Scientist: The target is a bacteriophage T5 Orf172 DNA-binding domain-containing protein from Hyphomicrobiales.

Target sequence: MADIVYILTNEAMPGLIKIGCTNGELASRIRQLYSTGVPLPFELFYACEVSNCASVENRLHDAFGDHRISKGREFFRIAPERVKSALLLAEIREVRLGDEIFENTEVKAEVEAAKRRSRFRLSMIGVTPGSELQLAKDPKIICTTIDDGNKVDYLGDVTSLSDAALRAHNALGDDWPAVSGP

Starting minibinder: MIRYRSKEAAIAAVRAAPGWGLDEDEVVTLEAYEDPDDPNVLIVDFYFDRRDRPDEIDSAMRARTDYGFPEDQ

Predicted complex (target, then binder):
């Protein structure tokens, strides 16, 4: 089995990542981390094979030690992209996983339900249906909220707030000569 | 209906709202501050930080709220 270093996230612990290693099966290791002390399953941000996973893990823990939450826990308050950048220095090859990180479809559904319950909703900040939102860069670009969740009417099209923001950003690019766009 | 004791309390509540995205691969970061043109209005800016493209959306979507987060019912 390969020596693997992994970076995990968890919906129950926003802003925190786990940096760990295994020389066994990665999906099984991730599923094992879902225990009575962890209210939601972990998800994989990035993983790769390295030549010595215990050594690489220890170096990462040392390098990012000032971001560690507690000496006895392998959790760090740091953007996972920064840790990935360091891990790439030791990477042999990326390891990718899909839904096999979940024990079954019911566990996956529990994670999706938890994401829905904890997701930002416009009602959390008192924005009621029918409210007008503006693009901060160009107040002439607007959308109108439809529901308590995240649905807005943008140019007659019902979509999510984040999709409306992306479309509005792209529309600003269309006012310039088209060189490239997202 | 949510009422706040002060603008500072309303701003703190907005900043403490969940930072989870509207879609699985996004993070929503909220900022709140007084409208410089109307001190009775709180501006809330929605920043979207896509995990795979952190600088794709460089502008906020903006809401204007009267003194925080009450539902007007």
């Amino acid at each position: 089995m390969a020596d693997i270093v992994y970076i995990l996230t968890n919906e129950a612990m926003p802003g925190l990542i786990k940096i760990g290693c295994t020389n066994g099966e990665l999906a099984s290791r991730i599923r094992q981390l879902y225990s009575t002390g962890v209210p939601l399953p972990f998800e994989l941000f990035y993983a790769c094979e390295v030549s010595n996973c215990a050594s690489v893990e220890n170096r990462l823990h040392d390098a990012f030690g000032d971001h560690r939450i507690s000496k006895g826990r392998e959790f760090f308050r740091i953007a996972p992209e920064r840790v990935k950048s360091a891990l790439l220095l030791a990477e042999i090859r990326e390891v990718r996983l899909g839904d096999e990180i979940f024990e079954n479809t019911e566990v996956k559904a529990e994670v999706e339900a938890a994401k829905r319950r904890s997701r930002f909703r416009l009602s959390m900040i008192g924005v009621t249906p029918g409210s007008e939102l503006q693009l901060a860069k160009d107040p002439k670009i607007i959308c109108t909220t439809i529901d308590d969740g995240n649905k807005v009417d943008y140019l007659g099209d019902v979509t999510s707030l984040s999709d409306a923001a992306l479309r509005a950003h792209n529309a600003l690019g269309d006012d310039w000569p088209a060189v490239s766009g997202p | 209906m949510i009422r706040y004791r002060s603008k500072e309390a309303a701003i703190a509540a907005v900043r403490a709202a969940p930072g989870w995205g509207l879609d699985e691969d996004e993070v929503v970061t909220l900022e709140a501050y007084e409208d410089p043109d109307d001190p009775n209005v709180l501006i809330v800016d929605f920043y979207f930080d896509r995990r795979d493209r952190p600088d794709e959306i460089d502008s906020a979507m903006r809401a204007r709220t009267d003194y925080g987060f009450p539902e007007d019912q």

All structures and effects on binding here are computed predictions, not laboratory measurements.

The first trial is F46W. The binder's Phe46, on its second strand, rests against target Phe120, Leu122 and Ile125. What happens?

Colleague: Computed binding goes down, and the binder has no reliable placement. Tryptophan may be too bulky for this hydrophobic patch.

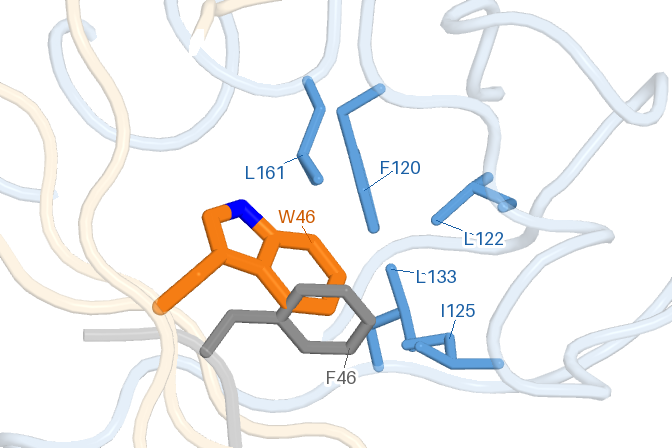
F46W, with the old side chain gray, the new one orange, and target residues including Phe120, Leu122 and Ile125 blue. Only one of the repeated predictions is pictured each time, with dashes for its possible hydrogen bonds; some don't hold up in repeat predictions, and the text doesn't count them.

Scientist: And E26S+M61H? The binder's loop residue Glu26 hydrogen-bonds to target Ser162, while Met61, on the third strand, contacts target Leu133, Gln134, Leu135, Leu161 and Ala165.

Colleague: The modelled interface deteriorates, leaving the pose uncertain. Polar histidine may suit that largely greasy site poorly, though losing Glu26 could also matter.

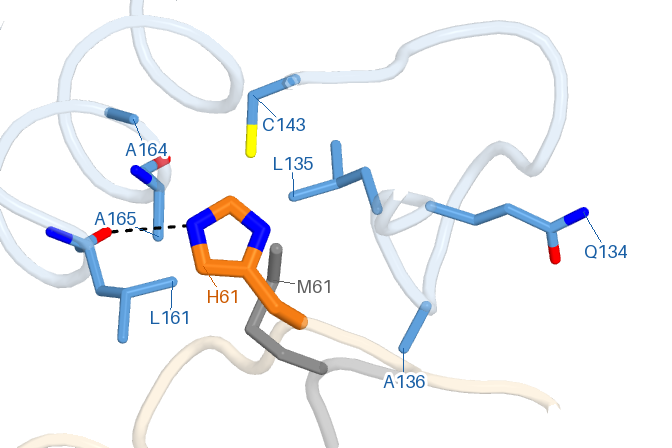
M61H beside target Leu135, Leu161 and Ala165.

Scientist: What about E56T+R62L? Binder Glu56, in a loop, grazes target His169. Binder Arg62, on the third strand, pairs backbones with target Gln134 and touches Ala136.

Colleague: The design is less likely to bind, by the model. No dependable pose emerges, and since leucine could keep the backbone pairing, the cause is unclear.

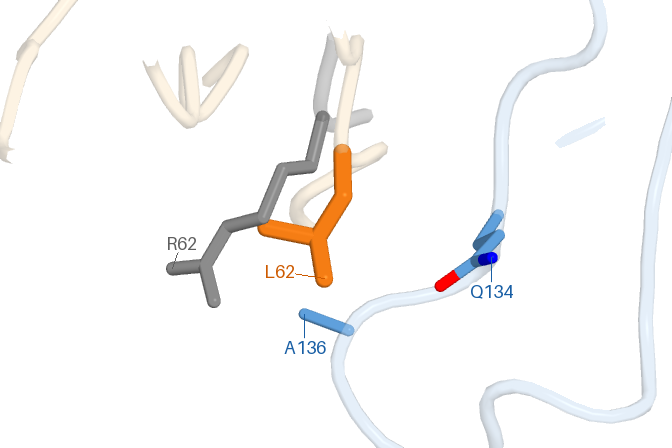
R62L with target Gln134 and Ala136.

Scientist: How does M61A fare, shortening the binder side chain that meets target Leu133, Leu135 and Leu161?

Colleague: Computed binding goes down, with no convincing pose. This isolated change suggests that methionine's long, nonpolar side chain fills space that alanine cannot.

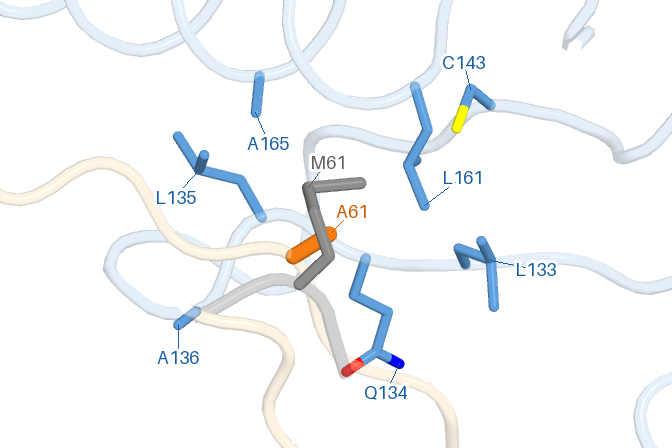
M61A among target Leu133, Leu135 and Leu161.

Scientist: Next is I57L+R62K. The binder's loop residue Ile57 lies against target Ala165 and Leu166, and its Arg62 against target Gln134 and Ala136.

Colleague: The modelled interface deteriorates and the docking becomes uncertain. Both changes are conservative, so exact shape may matter at either position.

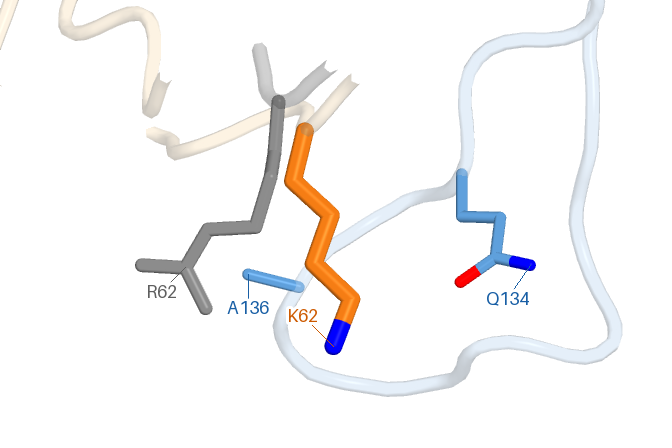
R62K with target Gln134 and Ala136.

Scientist: And I57F+M61Q? Both original binder residues touch target Ala165 and nearby leucines.

Colleague: Computed binding goes down, without a trustworthy pose. Phenylalanine might crowd the surface, or glutamine might be too polar to replace methionine.

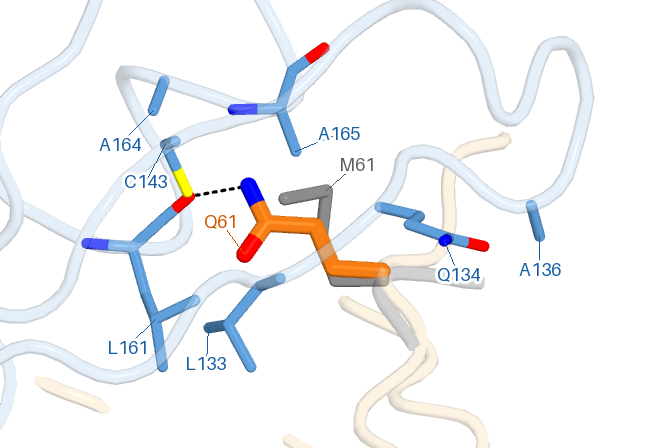
M61Q near target Leu133, Leu161 and Ala165.

Scientist: What of F46W+F48Y, on the second strand? Binder Phe46 meets the target's Phe120 patch, and binder Phe48 meets target Leu161, Ser162 and Ala165.

Colleague: By the model, this is less likely to bind, and its placement is unresolved. F46W was already unfavorable alone, so Tyr48 cannot be judged. The starting design is still the incumbent.

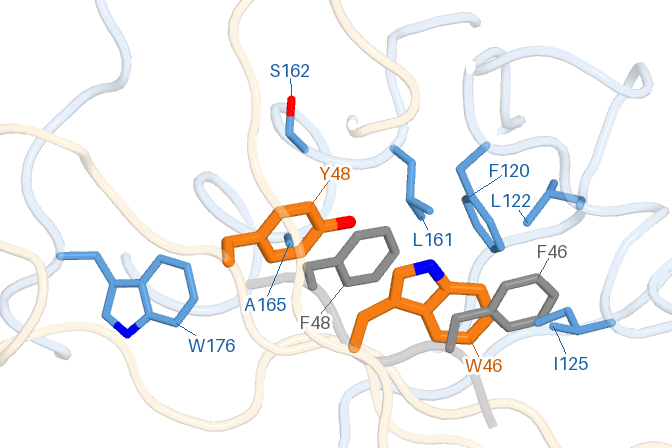
F46W+F48Y with target Phe120, Ile125, Leu161 and Ala165.

Scientist: Then R51P+T65V. The binder's loop residue Arg51 brushes target Phe45 and Glu81, and its third-strand Thr65 brushes target Ile125 and Val127.

Colleague: The modelled interface improves, making this the incumbent. Pro51 has no lasting target contact, Val65 lightly touches target Ile125, Gly126 and Val127, and binder Arg53 now leans on target Leu166. Proline may stiffen the loop, or valine may favor the strand, but their effects are not separated.

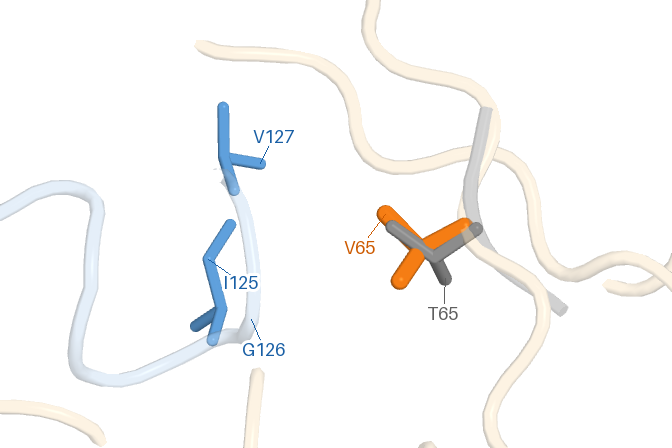
T65V near target Ile125, Gly126 and Val127, with the old binder laid onto the new pose.

Scientist: What does R53Q do? That binder loop arginine forms a salt bridge with target Asp163, besides touching Leu166.

Colleague: Computed binding stays about level, so the incumbent stands. Gln53 keeps the Leu166 contact, while binder Arg50 picks up a salt bridge to Asp163, perhaps compensating.

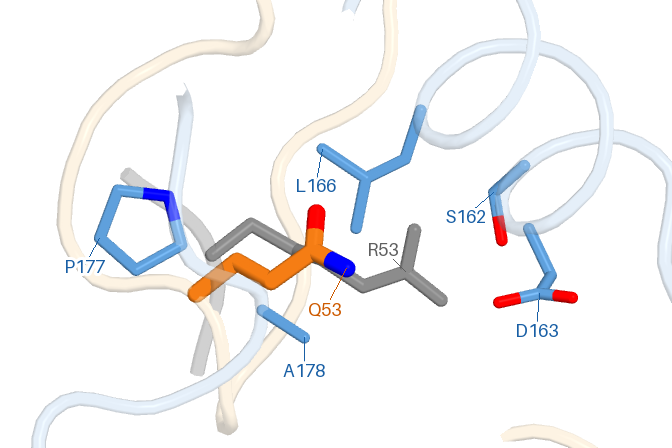
R53Q beside target Asp163 and Leu166.

Scientist: And L22R+E26Y, both in a loop? Binder Leu22 contacts target Phe120 and Asn150, its backbone hydrogen-bonding to the latter. Binder Glu26 hydrogen-bonds to target Ser162.

Colleague: This is more likely to bind, by the model, and becomes the incumbent. The pose shifts: Arg22 touches target Pro14 and pairs backbones with Ser118 and Phe120, while Tyr26 rests on target Ser162. Binder Trp20 gains packing against target Phe120, Met124 and Ile125, though binder Val14 leaves Ile125. The backbone pairing may anchor the loop, but neither change can take sole credit.

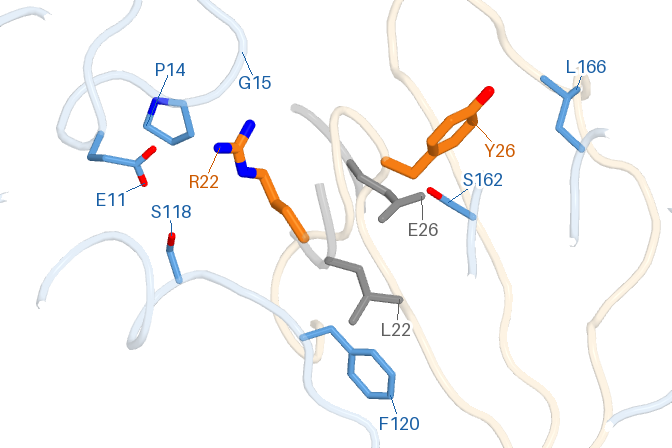
L22R+E26Y with target Pro14, Ser118, Phe120 and Ser162, the old binder overlaid on the new pose.

Scientist: How about F46L? Binder Phe46 now sits against target Leu122, Ile125, Leu133 and Leu161.

Colleague: Computed binding goes up, and the change joins the incumbent. Leu46 nestles against target Phe120 and Leu161. A smaller hydrophobic residue probably fits more easily, consistent with tryptophan's result in the starting design.

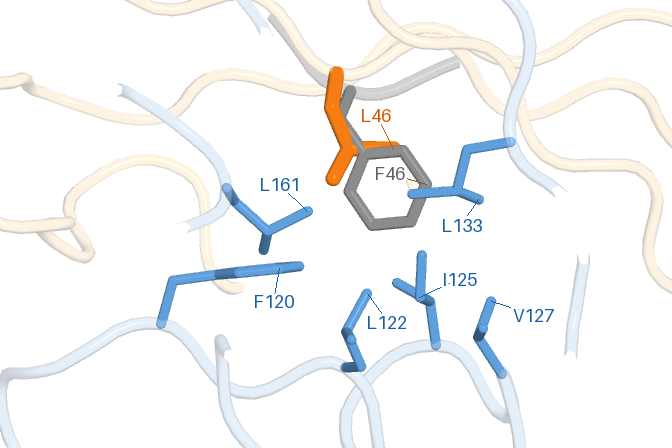
F46L among target Phe120, Leu122, Ile125 and Leu161.

Scientist: Next, Y26I+V44L. Binder Tyr26 rests on target Ser162, and second-strand Val44 only skims target Ile125.

Colleague: The modelled interface deteriorates, so neither is kept. Ile26 still meets Ser162 and Leu44 packs against Ile125, but binder Asp23 and Glu56 lose backbone hydrogen bonds to target Ser162 and His169, respectively. Added packing may come at the expense of alignment elsewhere.

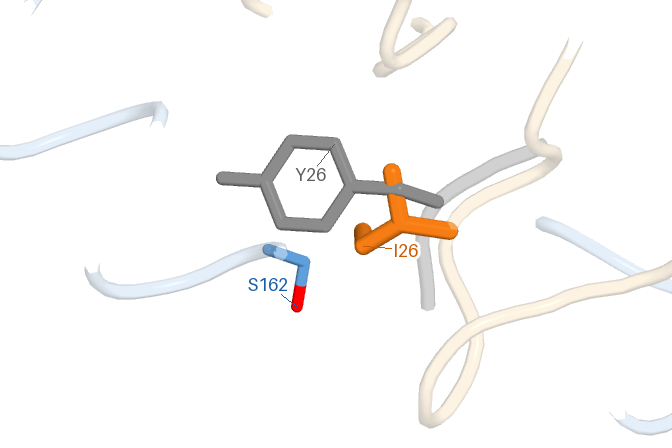
Y26I beside target Ser162, with the old binder superimposed on the new pose.

Scientist: And P18L+R22L? In the binder's loop, Pro18 has no persistent target contact. Arg22 now forms a salt bridge with target Glu11 alongside its backbone pairing.

Colleague: Computed binding goes down sharply, and the incumbent stays. Leu18 touches target Gly15, and Leu22 meets target Phe120, Asn150 and Ser162. The salt bridge and position 22's pairing vanish, as do binder Asp23's hydrogen bonds to Asn150 and Ser162. Either change might be rearranging the loop.

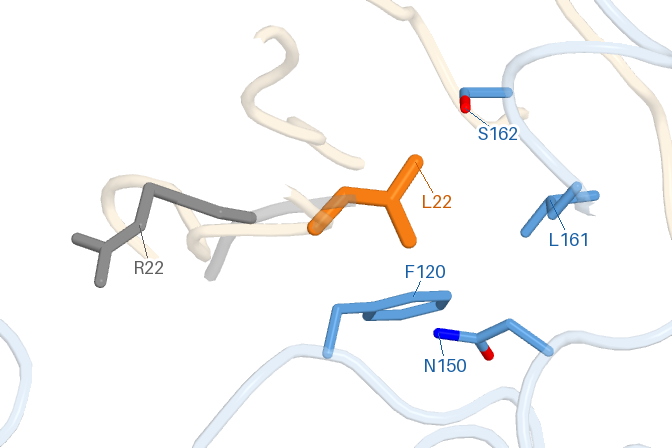
R22L near target Phe120, Asn150 and Ser162, the old binder overlaid on the new pose.

Scientist: What about G21I+D23S, in the same loop? Binder Gly21 grazes target Ser118 and Phe120, while binder Asp23 hydrogen-bonds to target Asn150 and Ser162.

Colleague: It is far less likely to bind than the incumbent, by the model. Ile21 contacts Phe120, but Ser23 does not keep those hydrogen bonds, and binder Arg22 loses its links to target Glu11 and Ser118. The loop may need glycine's flexibility, aspartate's hydrogen bonding, or both.

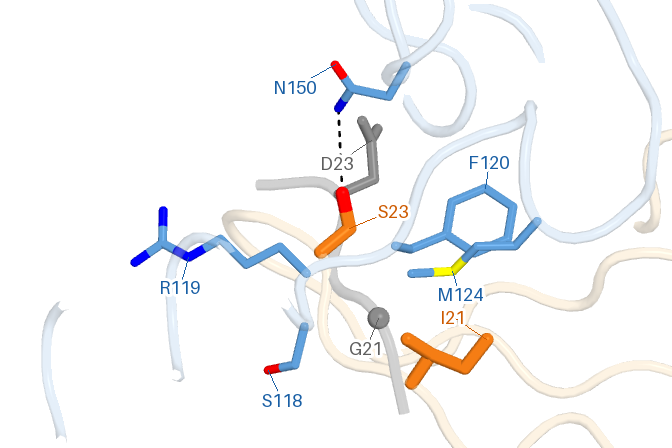
G21I+D23S with target Ser118, Phe120 and Asn150, the old binder laid onto the new pose.

Scientist: And Y67I? The binder's loop residue Tyr67 lies against target Ile125 and hydrogen-bonds to its backbone.

Colleague: The modelled interface deteriorates. Ile67 makes no stable target contact, probably lacking tyrosine's reach and hydroxyl. Binder Arg22 also loses its salt bridge to target Glu11, for no evident reason.

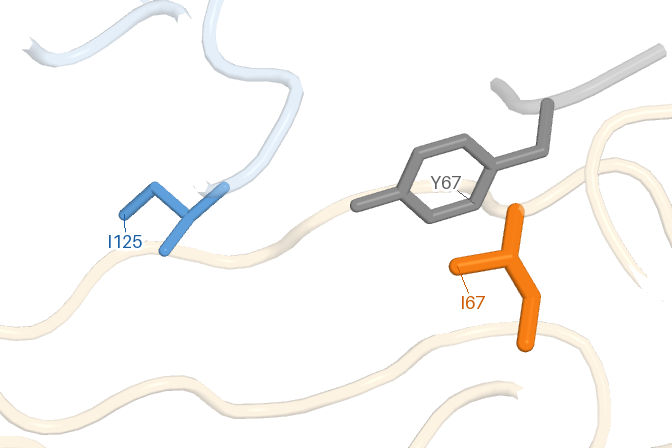
Y67I beside target Ile125.

Scientist: Which design comes out best overall?

Colleague: The incumbent carrying L22R+E26Y+F46L+R51P+T65V. By the model, it is far more likely to bind than the start, and its interface is confidently predicted.

Final sequence: MIRYRSKEAAIAAVRAAPGWGRDEDYVVTLEAYEDPDDPNVLIVDLYFDRPDRPDEIDSAMRARVDYGFPEDQ

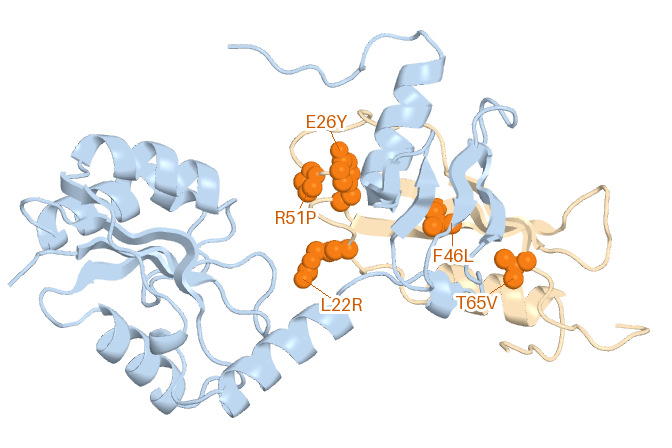
The final complex, target pale blue and binder pale orange, with side chains that differ from the start as orange spheres.

Scientist: So what does this target want from a binder?

Colleague: The predictions favor a well-fitted hydrophobic center: binder Val28, Leu30 and Leu46 against target Phe120, and binder Phe48, Ile57 and Met61 around target Ala165. Single changes support leucine at 46, methionine at 61, and tyrosine at 67 reaching target Ile125.

Around that center, they favor polar anchors. Binder Arg22 pairs with the backbone of target Ser118 and Phe120 and offers a positive charge to Glu11, while binder Asp23 hydrogen-bonds to target Asn150 and Ser162. Binder Ala60 and Arg62 pair backbones with target Ala136 and Gln134, and binder Asp58 complements target Lys137. The binder's Arg22, Tyr26, Pro51 and Val65 are supported only through paired changes.

The predictions argue against tryptophan at binder position 46, small or polar residues at 61, isoleucine at 67, and trading the hydrogen bonds around positions 21 to 23 for extra hydrophobic contact.